# Side-chain replacements in an antibody Fv against a Burkholderiales ferredoxin

The starting design was an antibody Fv modelled against a patch of loops and strands on a ferredoxin from Burkholderiales. All structures were computer-generated, and effects on binding were predicted from them rather than measured.

Target: MNPAGHEVEVRPQGWRFDARPGESLLRAAARAGIRLPSSCRNGTCRTCLCRLVAGEVAYLVEWPGVSADEKAQGWILPCVAQALAPVAIEAPQATPLPPKPPPSTLLTGARRA

Starting design: VH: QVQLQESGPGLVKPSETLSLTCTVSGFSISKNSSHWVRQAPGKGLEWLGVIYYNEKTKYNTPFTSRLTISVDTSKNQFSLKLSSVTAADTAVYYCARSVNGMFDHWGQGTLVTVSS VL: EIVLTQSPDFQSVTPKEKVTITCRASQSVDEILHWYQQKPDQSPKLLIKHAKTLESGIPSRFSGSGSGTDFTLTINSLEAEDAATYYCQQSYGSLNTFGQGTKLEIK

Computed backbone of the complex, before any changes:
């Protein structure tokens, strides 16, 4: 366990993962098997935009593509944001990353075969 | 407007427990991190600990055995208890909230003197 | 634990001078370092956030620079009201820490 890391909760799904110091929420989610929306991954395209429900973040880039008004309303860019405290985000479009292929003995093989 | 206000006894006897409450308004304690910071007379700022939105806590290393920070979300208050106090615990105690890693709002501070 | 060491501890300064205060971290804090001003009998006041960004309402004579381990607070043309104690604070690590403070007095 890394005592400097922080827990991130994804709502409404209830998924949790740990974010490390200096690590973006996007990268931490992916390491834990969770796909957050992303495209440019440098903070300019805003595809990863989601709501920060609770907690604290700081940006890994000087000019993130989120306005002061959006920040005040709780919008963040997980692709370039790191956690400074436990965090809860609203990301209803988050999905599991594809699991590794199941063993050939699974039902999918029987149904296709 | 965001406001924080410390309250509690200004005098505590050695070996007893120092107990303070911070009452907040203008923000929800359940969405932010809440901190205690103290300053001994003529000395610098010393961070004591934090309680997060999920009620987990972290305490500065010298205080891990003596410090308890707790929250009452229904009253929008958080509290400090510091056990087994000595004269070295005489200080002005501040409550503060953090936003994006920095302390943007502080209480006025309350002096607590540890004396027989 | 991330230790912040400020320099100098104390400086007697003349109005209109440029003043530089440093803060050195024992390990990298990226840009997650902030500066506070504290006048006697007052609560600390946030000046600079994330190394370089002025807090709203802070005069432009204040500026911050640095990243990683070495940080600087600069007052380009000191005014008498700037006599105060200045603290750096980091929030990159799991435990917050403050520098020991730098006291500026007017000559």
């Amino acid at each position: 366990m890394n005592p400097a890391g922080h827990e991130v909760e994804v709502r409404p799904q209830g998924w949790r993962f740990d974010a490390r110091p200096g690590e973006s929420l996007l990268r931490a989610a992916a390491r834990a098997g969770i796909r957050l929306p992303s495209s440019c991954r440098n903070g300019t395209c805003r595809t990863c935009l989601c709501r920060l429900v609770a907690g604290e973040v700081a940006y890994l880039v000087e000019w993130p593509g989120v306005s002061a008004d959006e920040k005040a309303q709780g919008w963040i860019l997980p692709c370039v944001a790191q956690a400074l405290a436990p965090v809860a985000i609203e990301a209803p479009q988050a999905t599991p990353l594809p699991p590794k292929p199941p063993p050939s003995t699974l039902l999918t093989g029987a149904r296709r075969a | 407007q965001v406001q924080l206000q410390e309250s509690g006894p200004g005098l505590v006897k050695p070996s007893e427990t120092l107990s303070l409450t911070c009452t907040v308004s203008g923000f929800s304690i359940s969405k932010n991190s809440s901190h205690w910071v103290r300053q001994a007379p003529g000395k610098g700022l010393e961070w004591l600990g934090v309680i997060y939105y999920n009620e987990k806590t972290k305490y500065n290393t010298p205080f891990t055995s003596r410090l308890t920070i707790s929250v009452d979300t229904s009253k929008n208050q958080f509290s400090l208890k510091l056990s087994s106090v000595t004269a070295a615990d005489t200080a002005v105690y501040y409550c503060a909230r953090s936003v994006n890693g920095m302390f943007d709002h502080w209480g006025q501070g309350t002096l607590v003197t540890v004396s027989s | 634990e991330i230790v912040l060491t400020q320099s100098p501890d104390f400086q007697s300064v003349t109005p209109k001078e440029k003043v530089t205060i440093t803060c050195r971290a024992s390990q990298s804090v990226d840009e997650i370092l902030h500066w506070y001003q504290q006048k006697p009998d007052q609560s600390p006041k946030l000046l600079i956030k994330h190394a370089k960004t002025l807090e709203s309402g802070i005069p432009s004579r204040f500026s911050g620079s640095g990243s990683g381990t070495d940080f600087t607070l600069t007052i380009n043309s000191l005014e008498a009201e700037d006599a105060a104690t200045y603290y750096c604070q980091q929030s990159y690590g799991s435990l917050n820490t403050f520098g020991q403070g730098t006291k500026l007095e007017i000559k």

The prefixes H: and L: mark the binder's heavy and light chains, and target residues have no prefix. Numbering is sequential along each chain.

Target Glu56 took hydrogen bonds from H:Ser33, H:Ser98 and the backbones of H:Asn100 and H:Gly101, while neighbouring Gly55 bonded with H:Lys31. CDR-H2 lay around Pro86, and its H:Lys58 reached the backbone of Pro3. The light chain rested against Ala4, Pro21 and Leu84. Each round made one replacement in the template, meaning the best design so far.

## Round 1

L:p.Ser94Phe was computed to be strongly unfavorable. The CDR-L3 serine had nestled against Ala4, and with phenylalanine the binder could not be placed reliably. The ring may have been too large to fit beside this target loop.

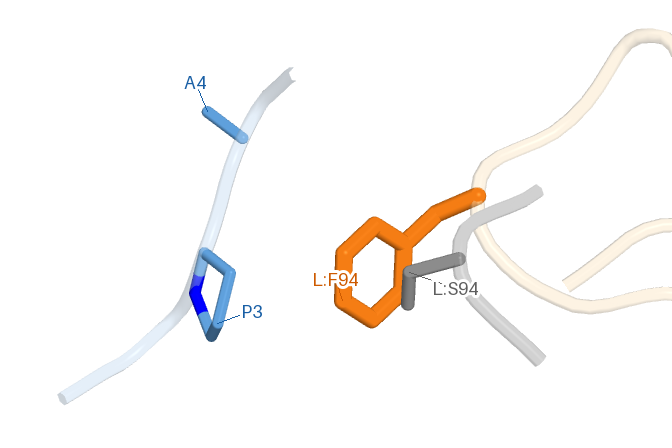
L:p.Ser94Phe beside Pro3 and Ala4, with the old side chain gray, the new one orange and target residues blue. Only one of the repeated predictions is pictured each time, with dashes for its possible hydrogen bonds; only those that persist from model to model count as bonds in the text.

## Round 2

H:p.Tyr53Phe came out as unfavorable in the calculation. This CDR-H2 tyrosine had covered Ala54, Pro86, Val87 and Ala88, whereas the variant's placement was uncertain. Only the hydroxyl was removed, so it probably contributed, although the packing contacts did not show how.

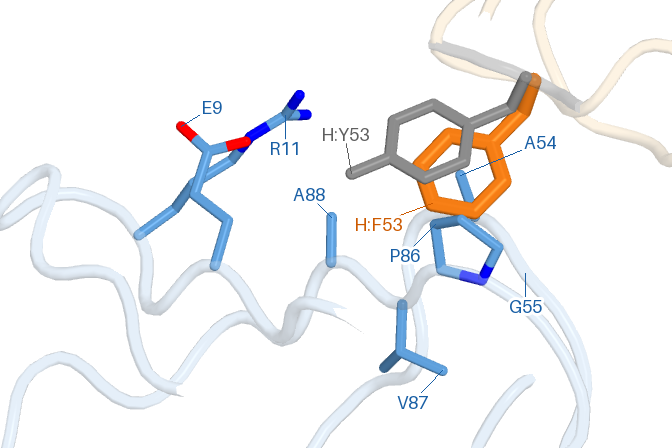
H:p.Tyr53Phe on the template's pose, near Ala54, Pro86, Val87 and Ala88.

## Round 3

The prediction for H:p.Asn100Phe was highly unfavorable. The CDR-H3 asparagine had bonded to Glu56 through its backbone, and the variant gave no dependable complex. Phenylalanine has the same backbone, so its bulky, nonpolar side chain presumably suited this polar site poorly.

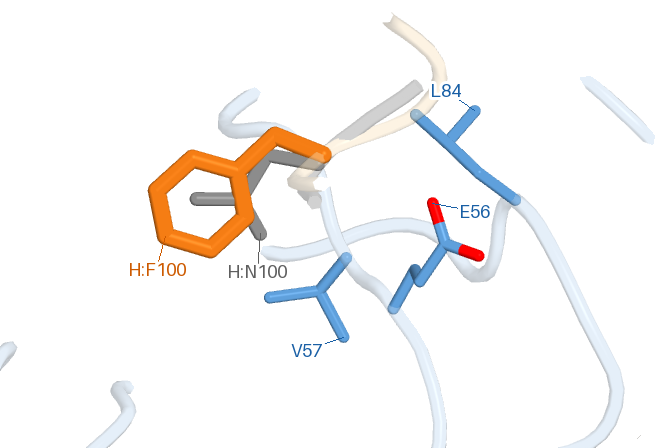
H:p.Asn100Phe on the template's pose, near Glu56, Val57 and Leu84.

## Round 4

L:p.His50Ile was computed to be very unfavorable. In CDR-L2, the histidine had only grazed Ala58, yet isoleucine left the binder without a clear position. So light a contact did not explain the loss.

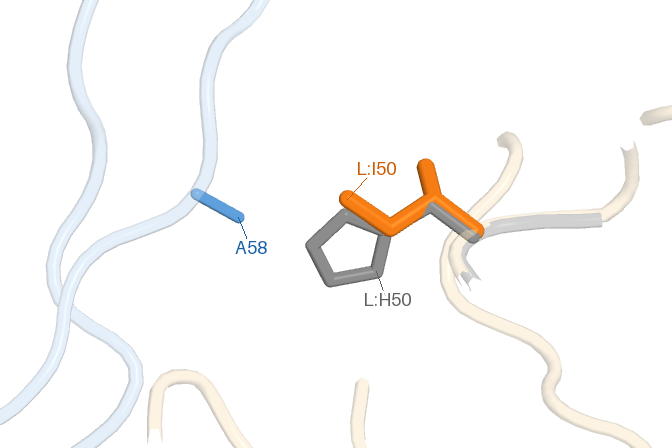
L:p.His50Ile on the template's pose, near Ala58.

## Round 5

A large unfavorable effect was computed for H:p.Ser98Gly. The CDR-H3 serine had hydrogen-bonded to Glu56, and no trustworthy arrangement emerged without it. Glycine removes the hydroxyl and loosens the backbone, and either could have disturbed the site around that carboxylate.

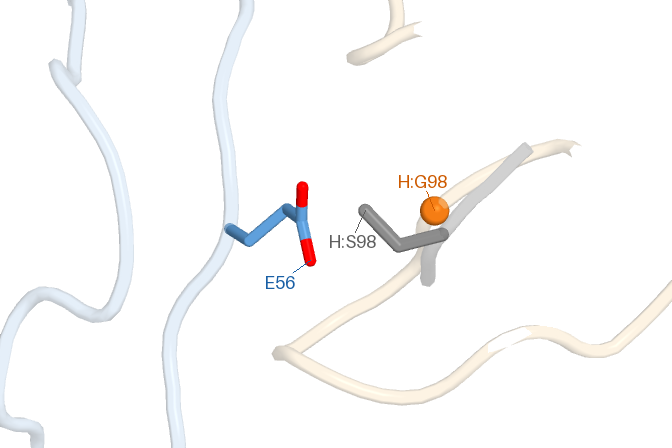
H:p.Ser98Gly on the template's pose, near Glu56.

## Round 6

H:p.Asn100Glu was computed to be favorable and entered the template. The backbone hydrogen bond to Glu56 was present before and after, so it did not account for the gain. One possibility was attraction between the new carboxylate and Lys71, on a nearby target helix.

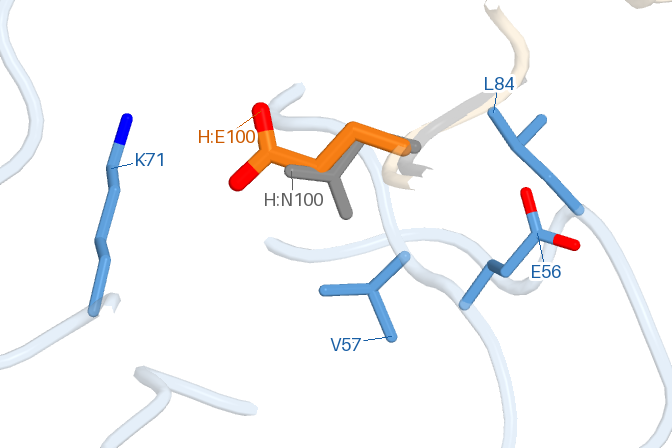
H:p.Asn100Glu with Glu56, Val57, Lys71 and Leu84.

## Round 7

The calculation rated L:p.Asn96Arg strongly unfavorable. Neither residue at this CDR-L3 position touched the target consistently, but the binder shifted and H:Asn54 lost its packing against Pro86. The long, charged arginine probably acted indirectly, by altering how the Fv sat.

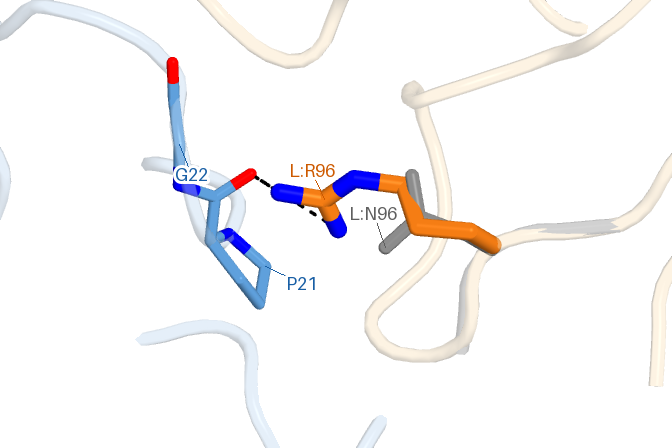
L:p.Asn96Arg near Pro21 and Gly22, with the template laid onto the variant's pose.

## Round 8

H:p.Glu100Asp was computed to be highly unfavorable. Glutamate had kept the backbone bond to Glu56, while aspartate yielded no reliable placement. Both are acidic, but aspartate is one methylene shorter, suggesting that reach or loop geometry mattered beyond charge alone.

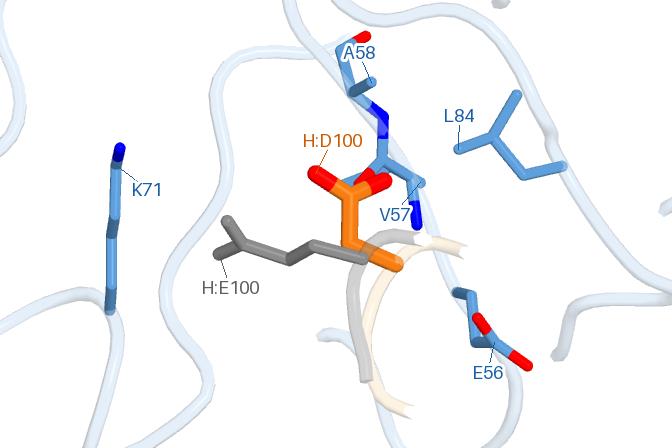
H:p.Glu100Asp on the template's pose, near Glu56, Val57 and Lys71.

## Round 9

For H:p.Lys31Phe, the computed effect was large and unfavorable. The CDR-H1 lysine had shared a backbone-to-backbone hydrogen bond with Gly55, whereas phenylalanine merely brushed Val53, Ala54 and Gly55. H:Asn54 also lost Pro86, and H:Glu100 lost its bond to Glu56, so the disturbance apparently spread across the heavy-chain loops.

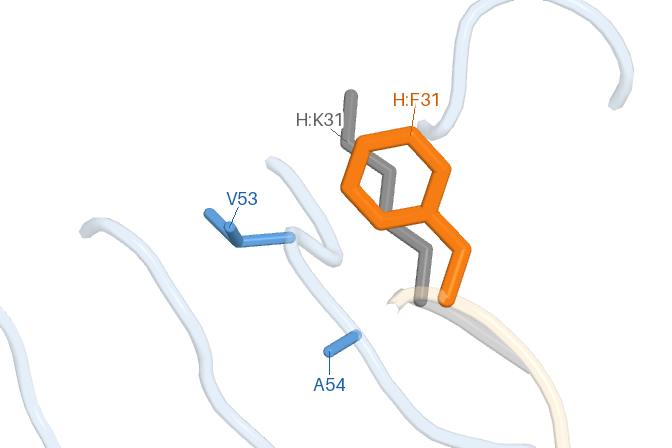
H:p.Lys31Phe with Val53 and Ala54.

## Round 10

H:p.Val99Lys was computed to be roughly neutral and was not kept. Both residues made only glancing contact with Glu56. This CDR-H3 side chain probably had little part in the interface, which would explain its tolerance of a charge.

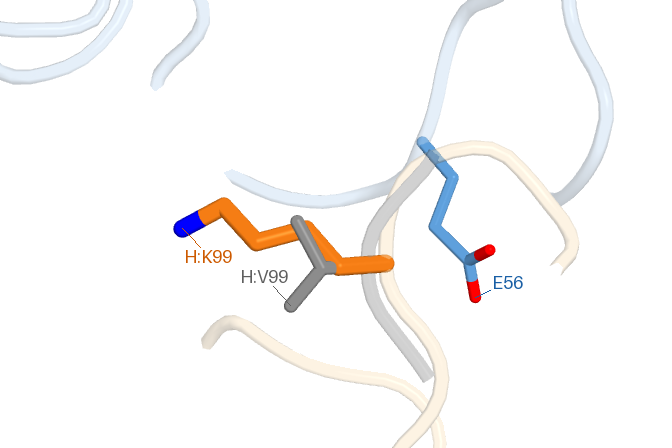
H:p.Val99Lys with Glu56.

## Round 11

L:p.Ile32His was strongly unfavorable by computation. The CDR-L1 isoleucine had pressed against Leu84, but histidine found no lasting partner. The binder moved, parting H:Tyr53 from Ala88 and L:Tyr92 from Pro21. The hydrophobic pairing had likely helped to set the Fv's orientation.

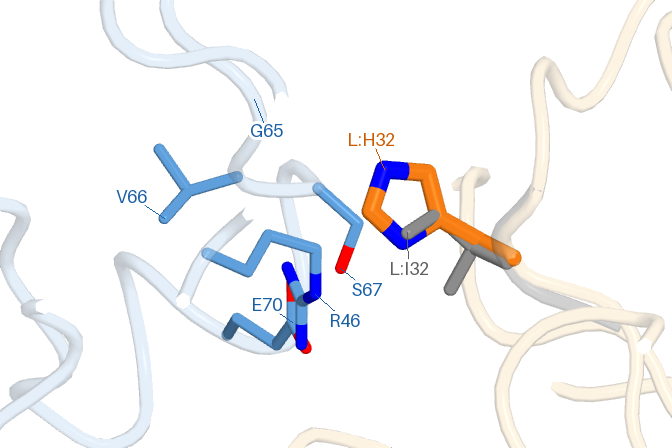
L:p.Ile32His near Arg46, Gly65, Val66, Ser67 and Glu70, with the template laid onto the variant's pose.

## Round 12

The computed effect of H:p.Gly101Ile was about neutral, so the template retained glycine. Isoleucine preserved this CDR-H3 backbone bond to Glu56 and added packing against Glu56, Ala58 and Leu84. Elsewhere, H:Val99 gained a backbone bond to Glu56, and L:Lys52 a salt bridge with Glu62. The extra contacts brought no clear predicted benefit, perhaps because fitting a branched residue strained the loop.

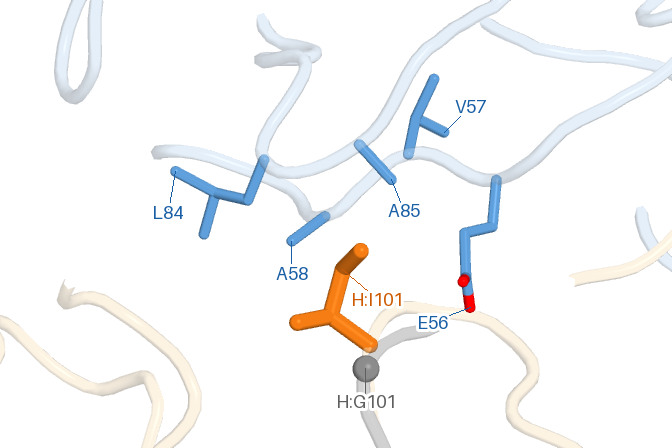
H:p.Gly101Ile with Glu56, Ala58 and Leu84.

## Round 13

L:p.Glu31Lys was computed to be favorable and was carried forward. The CDR-L1 glutamate had lacked a stable target contact, whereas lysine hydrogen-bonded to the backbones of Tyr59 and Val61. Its amino group can donate to carbonyl oxygens, as a carboxylate cannot, and the positive charge may also have suited nearby Glu62.

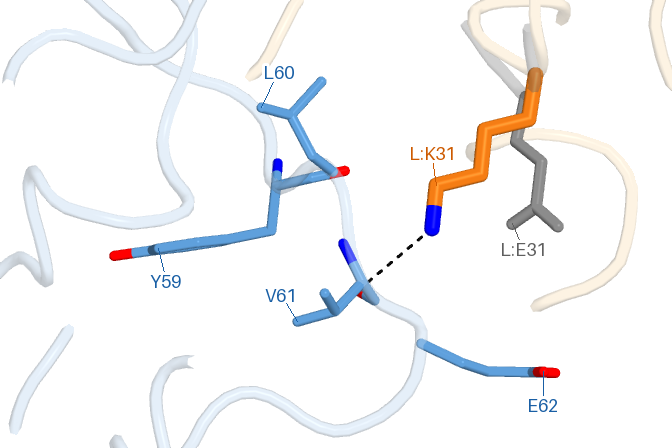
L:p.Glu31Lys with Tyr59, Leu60, Val61 and Glu62.

## Round 14

H:p.Lys31Asn drew a very unfavorable prediction. In the current template, lysine lay against Ala54 as well as bonding to Gly55, and asparagine left the complex poorly defined. Together with round 9, this suggested that a long, flexible, positive side chain helped to hold the backbone in place.

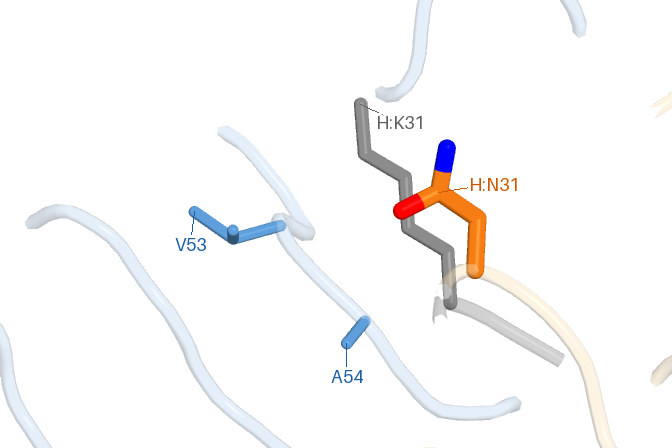
H:p.Lys31Asn on the template's pose, near Val53 and Ala54.

## Round 15

H:p.Ser33Phe was computed to be strongly unfavorable. The CDR-H1 serine had hydrogen-bonded to Glu56, and the variant could not be positioned with confidence. Phenylalanine lacks the hydroxyl and probably crowded the site too.

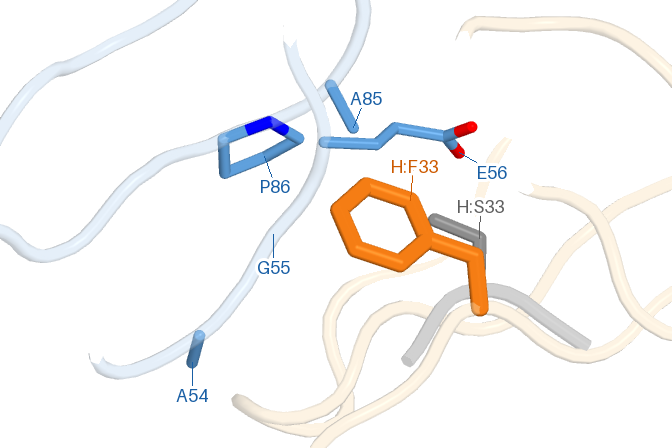
H:p.Ser33Phe on the template's pose, near Gly55, Glu56 and Ala85.

## Round 16

Computation found H:p.Tyr52Asp highly unfavorable. The CDR-H2 tyrosine had rested on Ala85 and Pro86, and aspartate produced no convincing complex. A short, charged side chain was likely a poor substitute for a ring over this nonpolar surface.

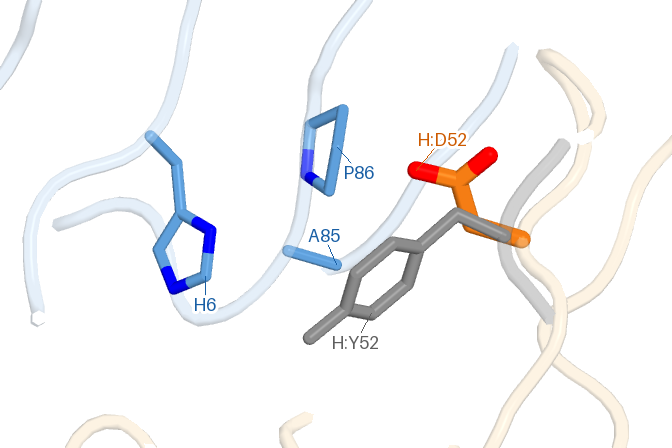
H:p.Tyr52Asp on the template's pose, near His6, Ala85 and Pro86.

## The final design

The best design combined H:p.Asn100Glu and L:p.Glu31Lys and was computed to be far more favorable than the start.

Final design: VH: QVQLQESGPGLVKPSETLSLTCTVSGFSISKNSSHWVRQAPGKGLEWLGVIYYNEKTKYNTPFTSRLTISVDTSKNQFSLKLSSVTAADTAVYYCARSVEGMFDHWGQGTLVTVSS VL: EIVLTQSPDFQSVTPKEKVTITCRASQSVDKILHWYQQKPDQSPKLLIKHAKTLESGIPSRFSGSGSGTDFTLTINSLEAEDAATYYCQQSYGSLNTFGQGTKLEIK

Its confidently modelled interface retained the starting contacts and included a salt bridge from H:Glu100 to Lys71, consistent with the reading of round 6. L:Lys52 paired with Glu62, and the H:Val99 backbone bonded to Glu56.

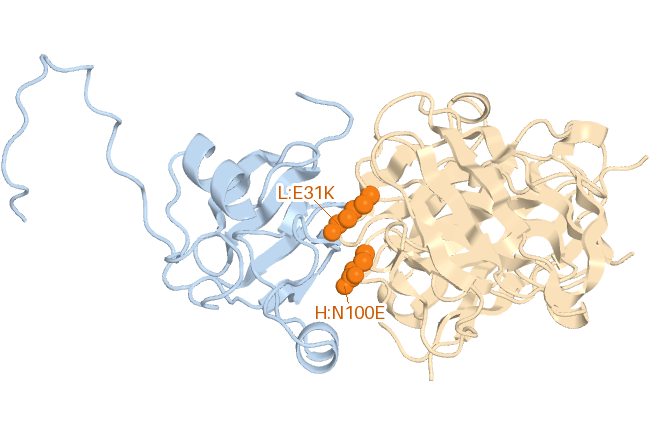
The final complex, with the target pale blue, the binder pale orange and the side chains from H:p.Asn100Glu and L:p.Glu31Lys as orange spheres.

## What the target wanted from a binder

The predictions favored surrounding Glu56 with hydrogen bonds from the small H:Ser33 and H:Ser98 and from the CDR-H3 backbone, with H:Lys31 alongside at Gly55. They favored tyrosines at H:52 and H:53 over the Pro86 patch, and hydrophobic L:Ile32 against Leu84. Both gains came from long, charged side chains: glutamate at H:100 within reach of Lys71, and lysine at L:31 donating to the backbones of Tyr59 and Val61.

The predictions disfavored phenylalanine at L:94, H:31, H:33 and H:100, shorter polar substitutes for H:Lys31, H:Tyr52 and H:Glu100, histidine at L:32, and loss of the hydroxyl at H:53 or H:98. L:His50 and L:Asn96 were better left alone despite little direct contact, while lysine at H:99 and isoleucine at H:101 were tolerated without clear gain.